# Recognizing a charged and nonpolar surface on sigma-70

A surface that mixes charged and nonpolar groups poses a double problem. A binder must cover the nonpolar patches, yet any charge it screens from water needs a new partner. The target here, RNA polymerase subunit sigma-70 from Micrococcales (possibly a single domain of it), presents such a surface to a minibinder of 69 residues. All structures and binding outcomes described here are computed predictions, and none comes from an experiment.

Target sequence: MEREVSEVELWSRALRGDGAALGGVFDLHADRVFRHVFAVLRDVQDAEDATAAAFLELWRRRAAVWVIDGSVLPWLLVTAANCARNLARSRRRYRALLGSLPRGEHTESAETVAFAGLPVVDIVDGDLAAHLGSLPRTEYLLLMLTAVEGYSTGEAAEAVGITVSAARTRLSRAKARR

Starting binder: MTLEEVEEILEELEEALDEAFLKLIAARIAGDEEETRKWKKIDSQIMQKFLRYSRLEKAIEKEEAAREQ

The predicted pose of the binder on its target:
Amino acid sequence: MEREVSEVELWSRALRGDGAALGGVFDLHADRVFRHVFAVLRDVQDAEDATAAAFLELWRRRAAVWVIDGSVLPWLLVTAANCARNLARSRRRYRALLGSLPRGEHTESAETVAFAGLPVVDIVDGDLAAHLGSLPRTEYLLLMLTAVEGYSTGEAAEAVGITVSAARTRLSRAKARR
Amino acid sequence: MTLEEVEEILEELEEALDEAFLKLIAARIAGDEEETRKWKKIDSQIMQKFLRYSRLEKAIEKEEAAREQ
């Protein structure tokens, strides 16, 4: 479908070093990237940080970035998921360290909730949320790329670096475990 | 609005976001393109509302902290 400024045109300009074109790519995709990492992180600031980190990586590594169906969104989603995992690990280690210190137990309730079973799986308010939090990274990405964003199984498989056959198997299992 | 009221709304919106993902996934599996477009739009609208209330929550927290200290 035609738009006034196509992503293909913006990305081509960004590859030639036009930083303003990256701003256009950000405008196209930032909300979607944020939405996906927020579903995992459940923290607005962490999701903003993971989103920003993904776009900084997009710019820094632009010569090596792959495009699927005319879009860098799949690349951004994979990259943001990595940033989100690093943030979630860092937050858990920091909270665990604070919880082991004798002095800081006055913040117990908030930190206890944050650490008492809250890796990615702190999506405890619904069956889907708990299921999404329990999925391995690859299955989560395949499900989000296909079911939420509408990419084909082949496109999603390419984005996560597996065969189409493996992607179909993992998706079938992820949907069944629902 | 009180902080407690805003936090309750945020909890409801988080549940709505989870449901929107469920509906979107179900619509896609069923091959229902119209339902898929509907839930992508609803998800985006809920996300925008959540972000507005999240900013409101932080503003109230800052205002209350400034008055206490």

The binder meets the site with two helices. On the first, Glu14 and Asp18 form salt bridges with target Arg42, while Leu17, Phe21, Leu24 and Ile25 cover a strip running from target Phe38 to Val148. On the second, Asp43 pairs with target Arg32 and Arg35, and Met47, Phe50 and Leu51 gather around target Phe34 and Phe38.

Each trial makes replacements in the incumbent, the best binder so far, and is judged against it.

## The patch around target Ala147

Trial 1 combines Leu24→Met with Arg28→Ala, and the model finds binding about as likely as before. Met24 rests on target Val148, as the leucine does. Ala28 still touches target Ala147 but gives up the arginine's hydrogen bonds to the backbone of Ala147 and Val148. Elsewhere, binder Lys40 gains a hydrogen bond to the Val148 backbone and binder Asp43 loses its salt bridge to target Arg32, so gains may offset losses. The starting design remains the incumbent.

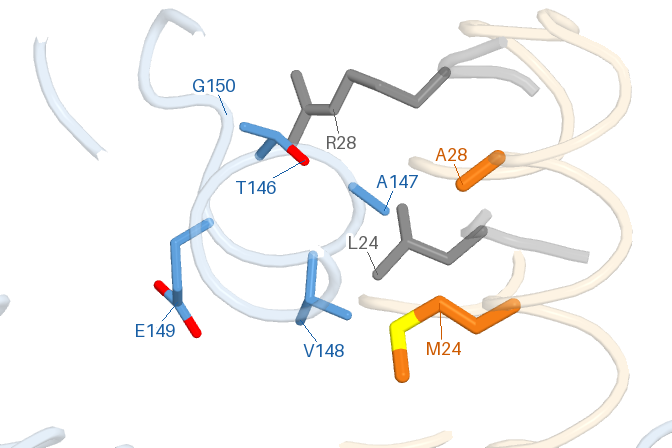
Arg28→Ala and Leu24→Met beside target Ala147 and Val148, with old side chains in gray, new ones in orange and target residues in blue. Dashes in these pictures mark polar contacts in a single prediction; the description keeps to bonds found in a majority of the models.

Trial 2, Ile29→Trp, makes the design more likely to bind, by the model. The isoleucine only grazes target Lys175, whereas the tryptophan lies against target Leu143, Lys175 and Arg178. Lysine and arginine carry their charges on long hydrocarbon stems, and the broad indole ring probably helps by covering these along with the leucine. Trp29 is carried forward.

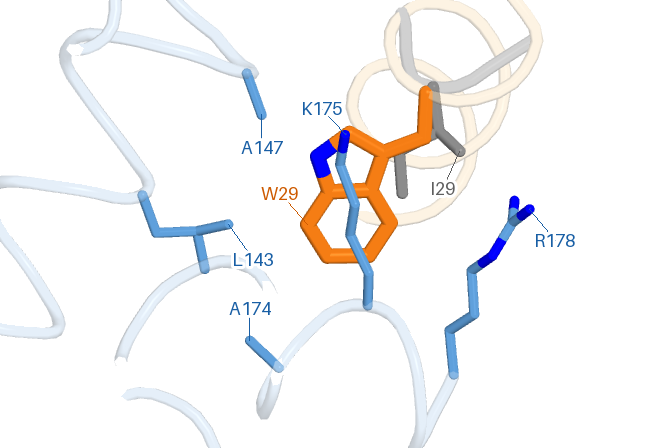
Ile29→Trp with target Leu143, Lys175 and Arg178.

## Salt bridges and hydrogen bonds

In trial 3, Asp43→Trp and Lys58→Asn together leave the design far less likely to bind in the model. The incumbent's Asp43 pairs with target Arg32 and Arg35, and its Lys58 with target Glu48. The variant cannot be placed reliably, so its contacts are unknown. Lost charge pairing and the tryptophan's bulk are plausible causes, but this trial cannot divide the blame. Neither replacement is kept.

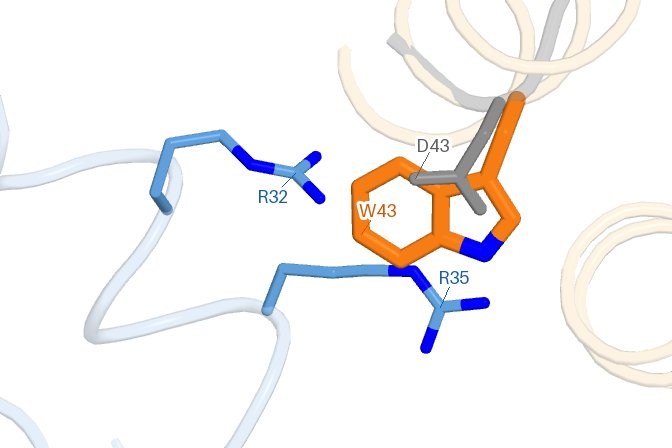
Asp43→Trp near target Arg32 and Arg35, with the variant superimposed on the earlier design's pose.

Trial 4 makes Lys58→His alone, with no appreciable change in the predicted likelihood of binding. The salt bridge to target Glu48 disappears, the histidine finds no lasting partner, and binder Gln48 loses a hydrogen bond to target Asp31. The incumbent stays. Since the Lys58 bridge seems dispensable, suspicion in the previous trial shifts toward position 43.

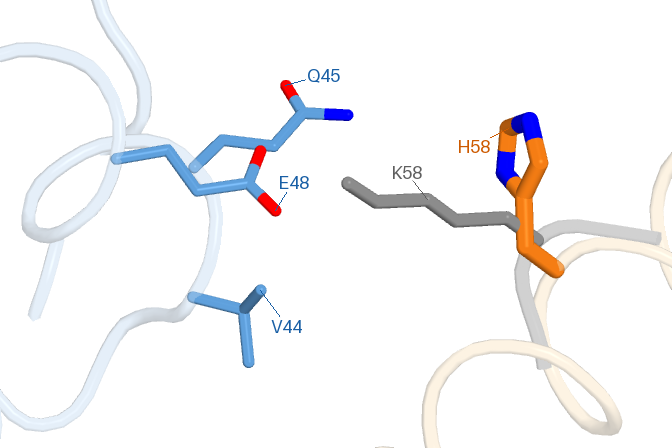
Lys58→His with target Val44, Gln45 and Glu48.

With Arg28→Lys, in trial 5, the model judges the binder less likely to bind, and the arginine is retained. Lysine preserves the charge and the contact with target Ala147, but not the hydrogen bonds to the target backbone. The bond from binder Gln48 to target Asp31 also goes. Yet each loss is tolerated in an earlier trial, so the contacts do not explain this decline.

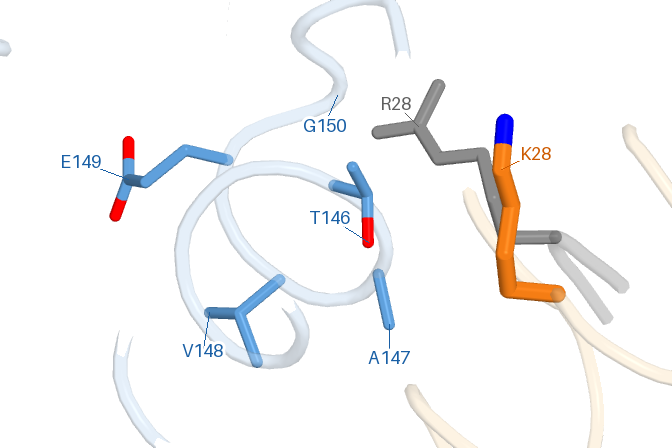
Arg28→Lys alongside the target segment from Thr146 to Gly150.

Trial 6 pairs Ile46→Thr with Leu51→Arg, and binding becomes more likely by the model. Position 46 has no persistent target contact before or after. Arg51 keeps the leucine's contact with target Phe34 and adds salt bridges to target Asp31 and Glu48, while binder Gln48 gives up its bond to Asp31. Arginine suits an aromatic ring flanked by acids, offering a stem for packing and a positive tip for pairing. It is the likelier source of the gain, although no variant isolates it. Both replacements enter the incumbent.

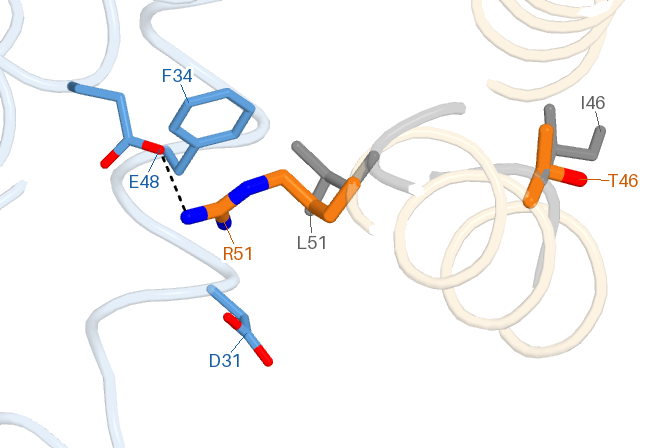
Leu51→Arg and Ile46→Thr with target Asp31, Phe34 and Glu48.

Lys58→Leu, in trial 7, yields a design about as likely to bind as the incumbent, by the model. The lysine by now merely brushes target Gln45, and the leucine holds no stable contact, which again suggests a peripheral position. Lys58 stays.

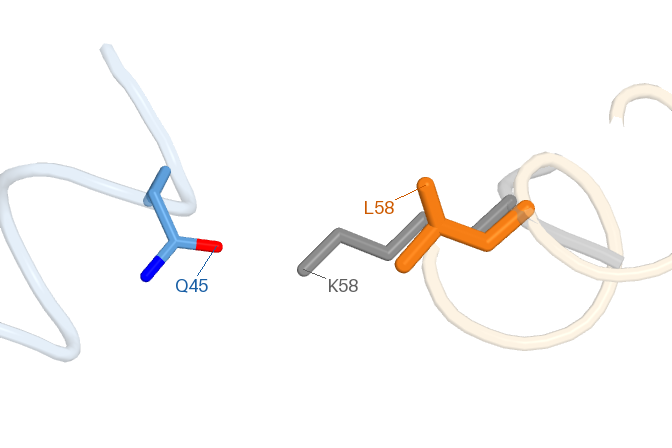
Lys58→Leu near target Gln45.

## The packing faces of the two helices

Trial 8 introduces Arg28→Gln and Met47→Tyr, and the model rates the result far less likely to bind. In the incumbent, Arg28 bonds to the target backbone and Met47 lies against target Phe34 and Arg35. No dependable arrangement emerges for the variant. A rigid tyrosine ring may not fit where flexible methionine does, but the glutamine could also contribute. Both replacements are discarded.

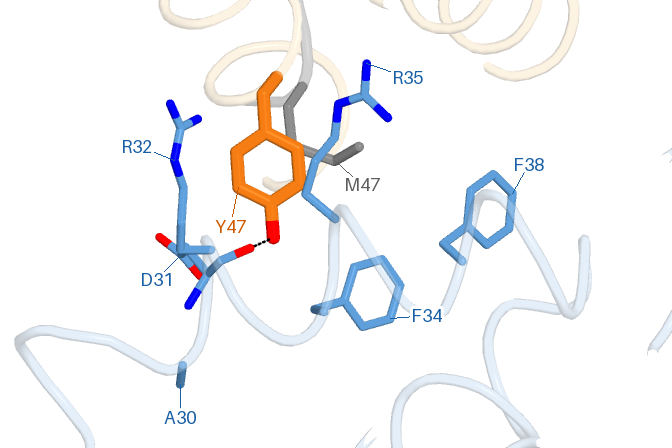
Met47→Tyr among target Asp31, Phe34, Arg35 and Phe38.

The modelled chance of binding hardly moves with Leu22→Ile in trial 9. Either isomer makes only glancing contact with target Leu128, so shifting the side chain's branch point appears to matter little. The incumbent keeps its leucine.

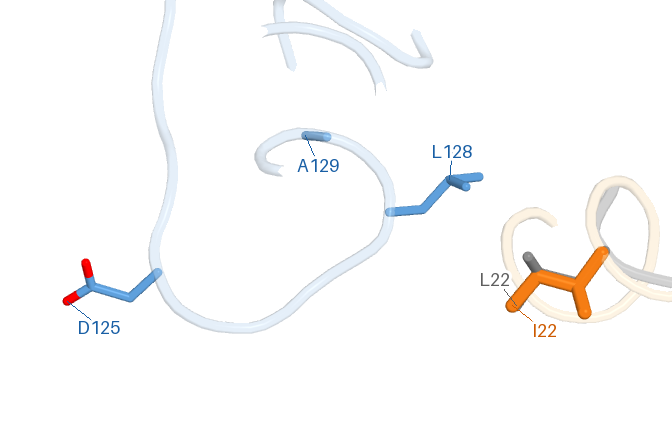
Leu22→Ile with target Asp125, Leu128 and Ala129.

Trial 10 joins Asp18→Ser to Phe21→Asn, making binding far less likely according to the model. The replacements remove an acid paired with target Arg42 and a ring seated on target Arg35, Ala39 and Val148, and the variant has no trustworthy placement. Small, neutral polar groups would be expected to reproduce neither the salt bridge nor the nonpolar cover, but the separate costs are unknown. The incumbent stands.

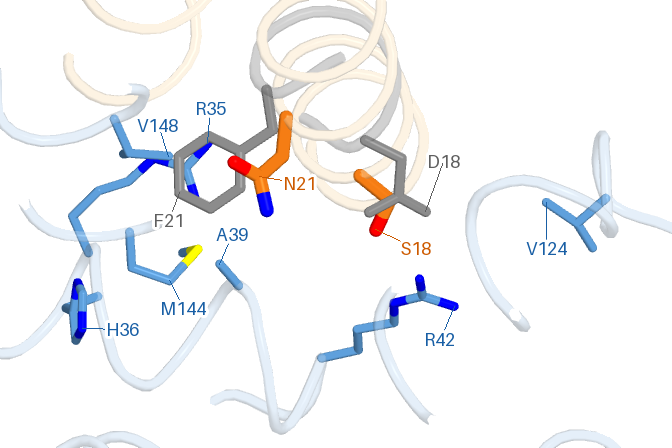
Phe21→Asn and Asp18→Ser with target Arg35, Ala39, Arg42 and Val148.

Trial 11, Met47→Thr, gives a design that the model considers more likely to bind. The side chain stays against target Arg35 but exchanges target Phe34 for Asp31. Farther away, binder Phe21 reaches target Leu132, and binder Lys40 forms a hydrogen bond to the backbone of target Glu149. A compact polar residue may suit these charged neighbors and let the helices settle differently, a reading consistent with the poor showing of the Tyr47 variant. Thr47 is adopted.

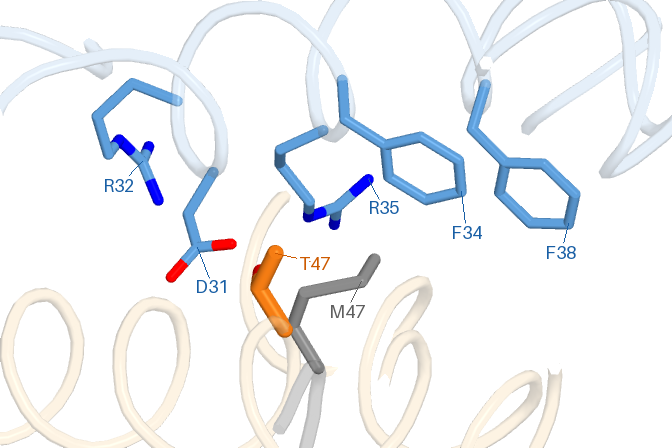
Met47→Thr among target Asp31, Phe34 and Arg35.

Trial 12 makes Leu24→Met on its own, and predicted binding is about as likely as before. Both side chains rest on target Val148, which apparently accepts either nonpolar partner, as trial 1 also suggests. Leu24 remains.

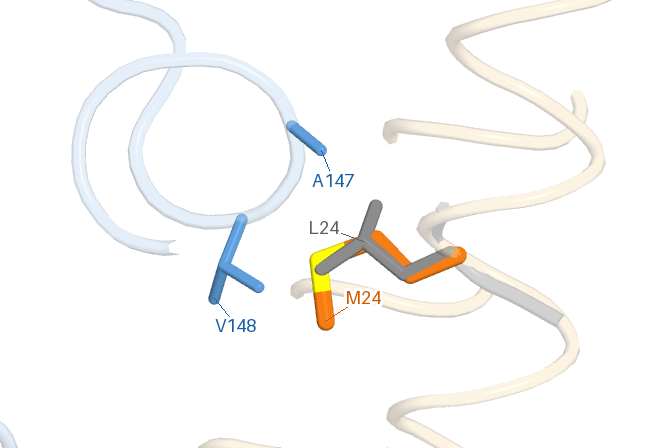
Leu24→Met beside target Ala147 and Val148.

Phe50→Tyr, in trial 13, leaves the design neither clearly more nor clearly less likely to bind in the model. Each ring contacts target Phe34, Phe38 and Val44, and the added hydroxyl gains no evident partner. Binder Leu22 loses touch with target Ile123 at no apparent cost. The replacement is not taken up.

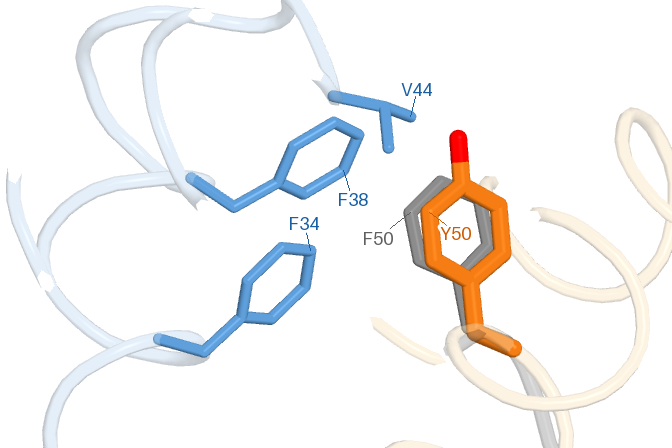
Phe50→Tyr with target Phe34, Phe38 and Val44.

## The target's arginine pair and the Ala147 patch

In trial 14, Asp43→Thr makes the binder far less likely to bind, by the model, and is rejected. Aspartate forms salt bridges with target Arg32 and Arg35, whereas threonine scarcely reaches Arg35. Binder Asp18 picks up a bridge to that arginine, binder Phe21 trades target Ala39 for His36, and binder Lys40 loses its bond to target Glu149. This single replacement suggests that the neighboring arginines need a negative charge at position 43, which would also account for trial 3.

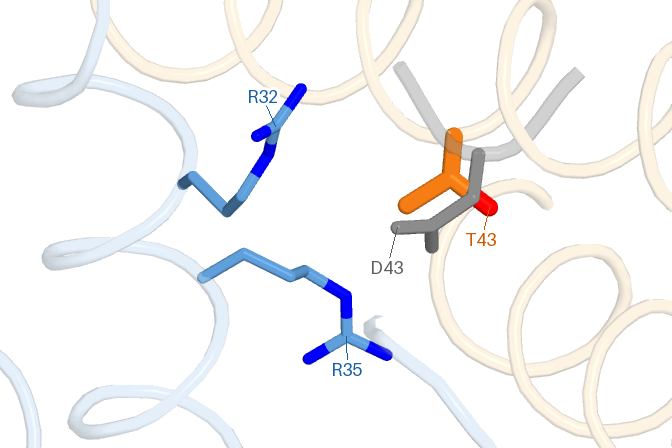
Asp43→Thr with target Arg32 and Arg35.

Trial 15, Arg28→Phe, leaves the computed likelihood of binding essentially level, so Arg28 stays. The ring forfeits the backbone hydrogen bonds but spreads over target Leu143, Thr146 and Ala147. Binder Ile25 gains contact with target Leu132 and Met144, while binder Phe21 loses target Leu128 and Leu132. Broader packing may compensate for the missing polar bonds, though the contacts leave unclear why the variant with little Ala28 also holds level and the one with Lys28 does not.

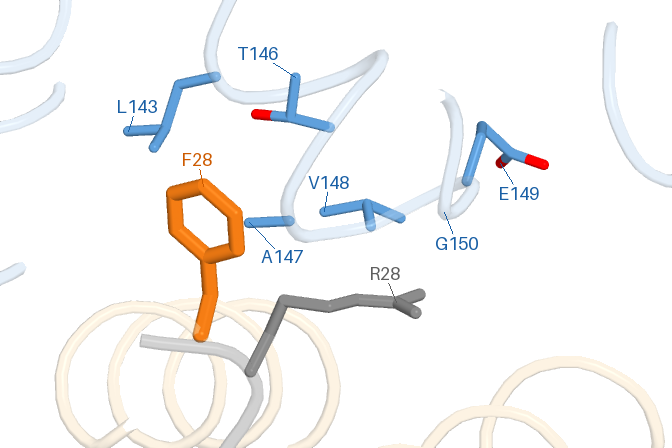
Arg28→Phe with target Leu143, Thr146 and Ala147.

## The assembled interface

The best design overall comes from trial 11 and carries Ile29→Trp, Ile46→Thr, Met47→Thr and Leu51→Arg. By the model, it is far more likely to bind than the starting design, and its interface is predicted with confidence.

Final binder: MTLEEVEEILEELEEALDEAFLKLIAARWAGDEEETRKWKKIDSQTTQKFRRYSRLEKAIEKEEAAREQ

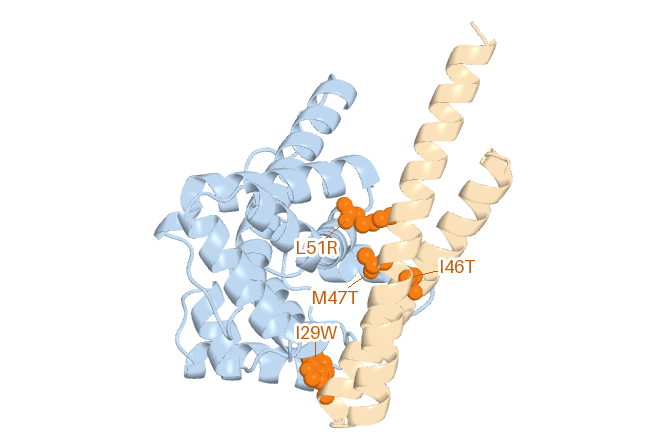
The final complex, with the target in pale blue, the binder in pale orange and side chains that differ from the start as orange spheres.

The predictions favor a binder that answers the target's charges while covering the nonpolar surface between them. On the binder's second helix, that means aspartate at 43 for target Arg32 and Arg35, compact threonine at 47, an aromatic ring at 50, and probably arginine at 51 for target Asp31 and Glu48. On the first helix, they favor tryptophan at 29 against target Leu143 and Lys175. Binder Phe21 and the acids facing target Arg42 also seem worth preserving, although Phe21 and Asp18 are changed only together and Glu14 is untested.

Binder positions 22, 24 and 58 tolerate the replacements tried, and position 28 accepts arginine, phenylalanine and apparently alanine. The predictions argue against lysine at 28 and strongly against removing the acid at 43. On the less direct evidence of paired replacements, they also disfavor a bulky ring at 47 and small, neutral polar residues at 18 and 21.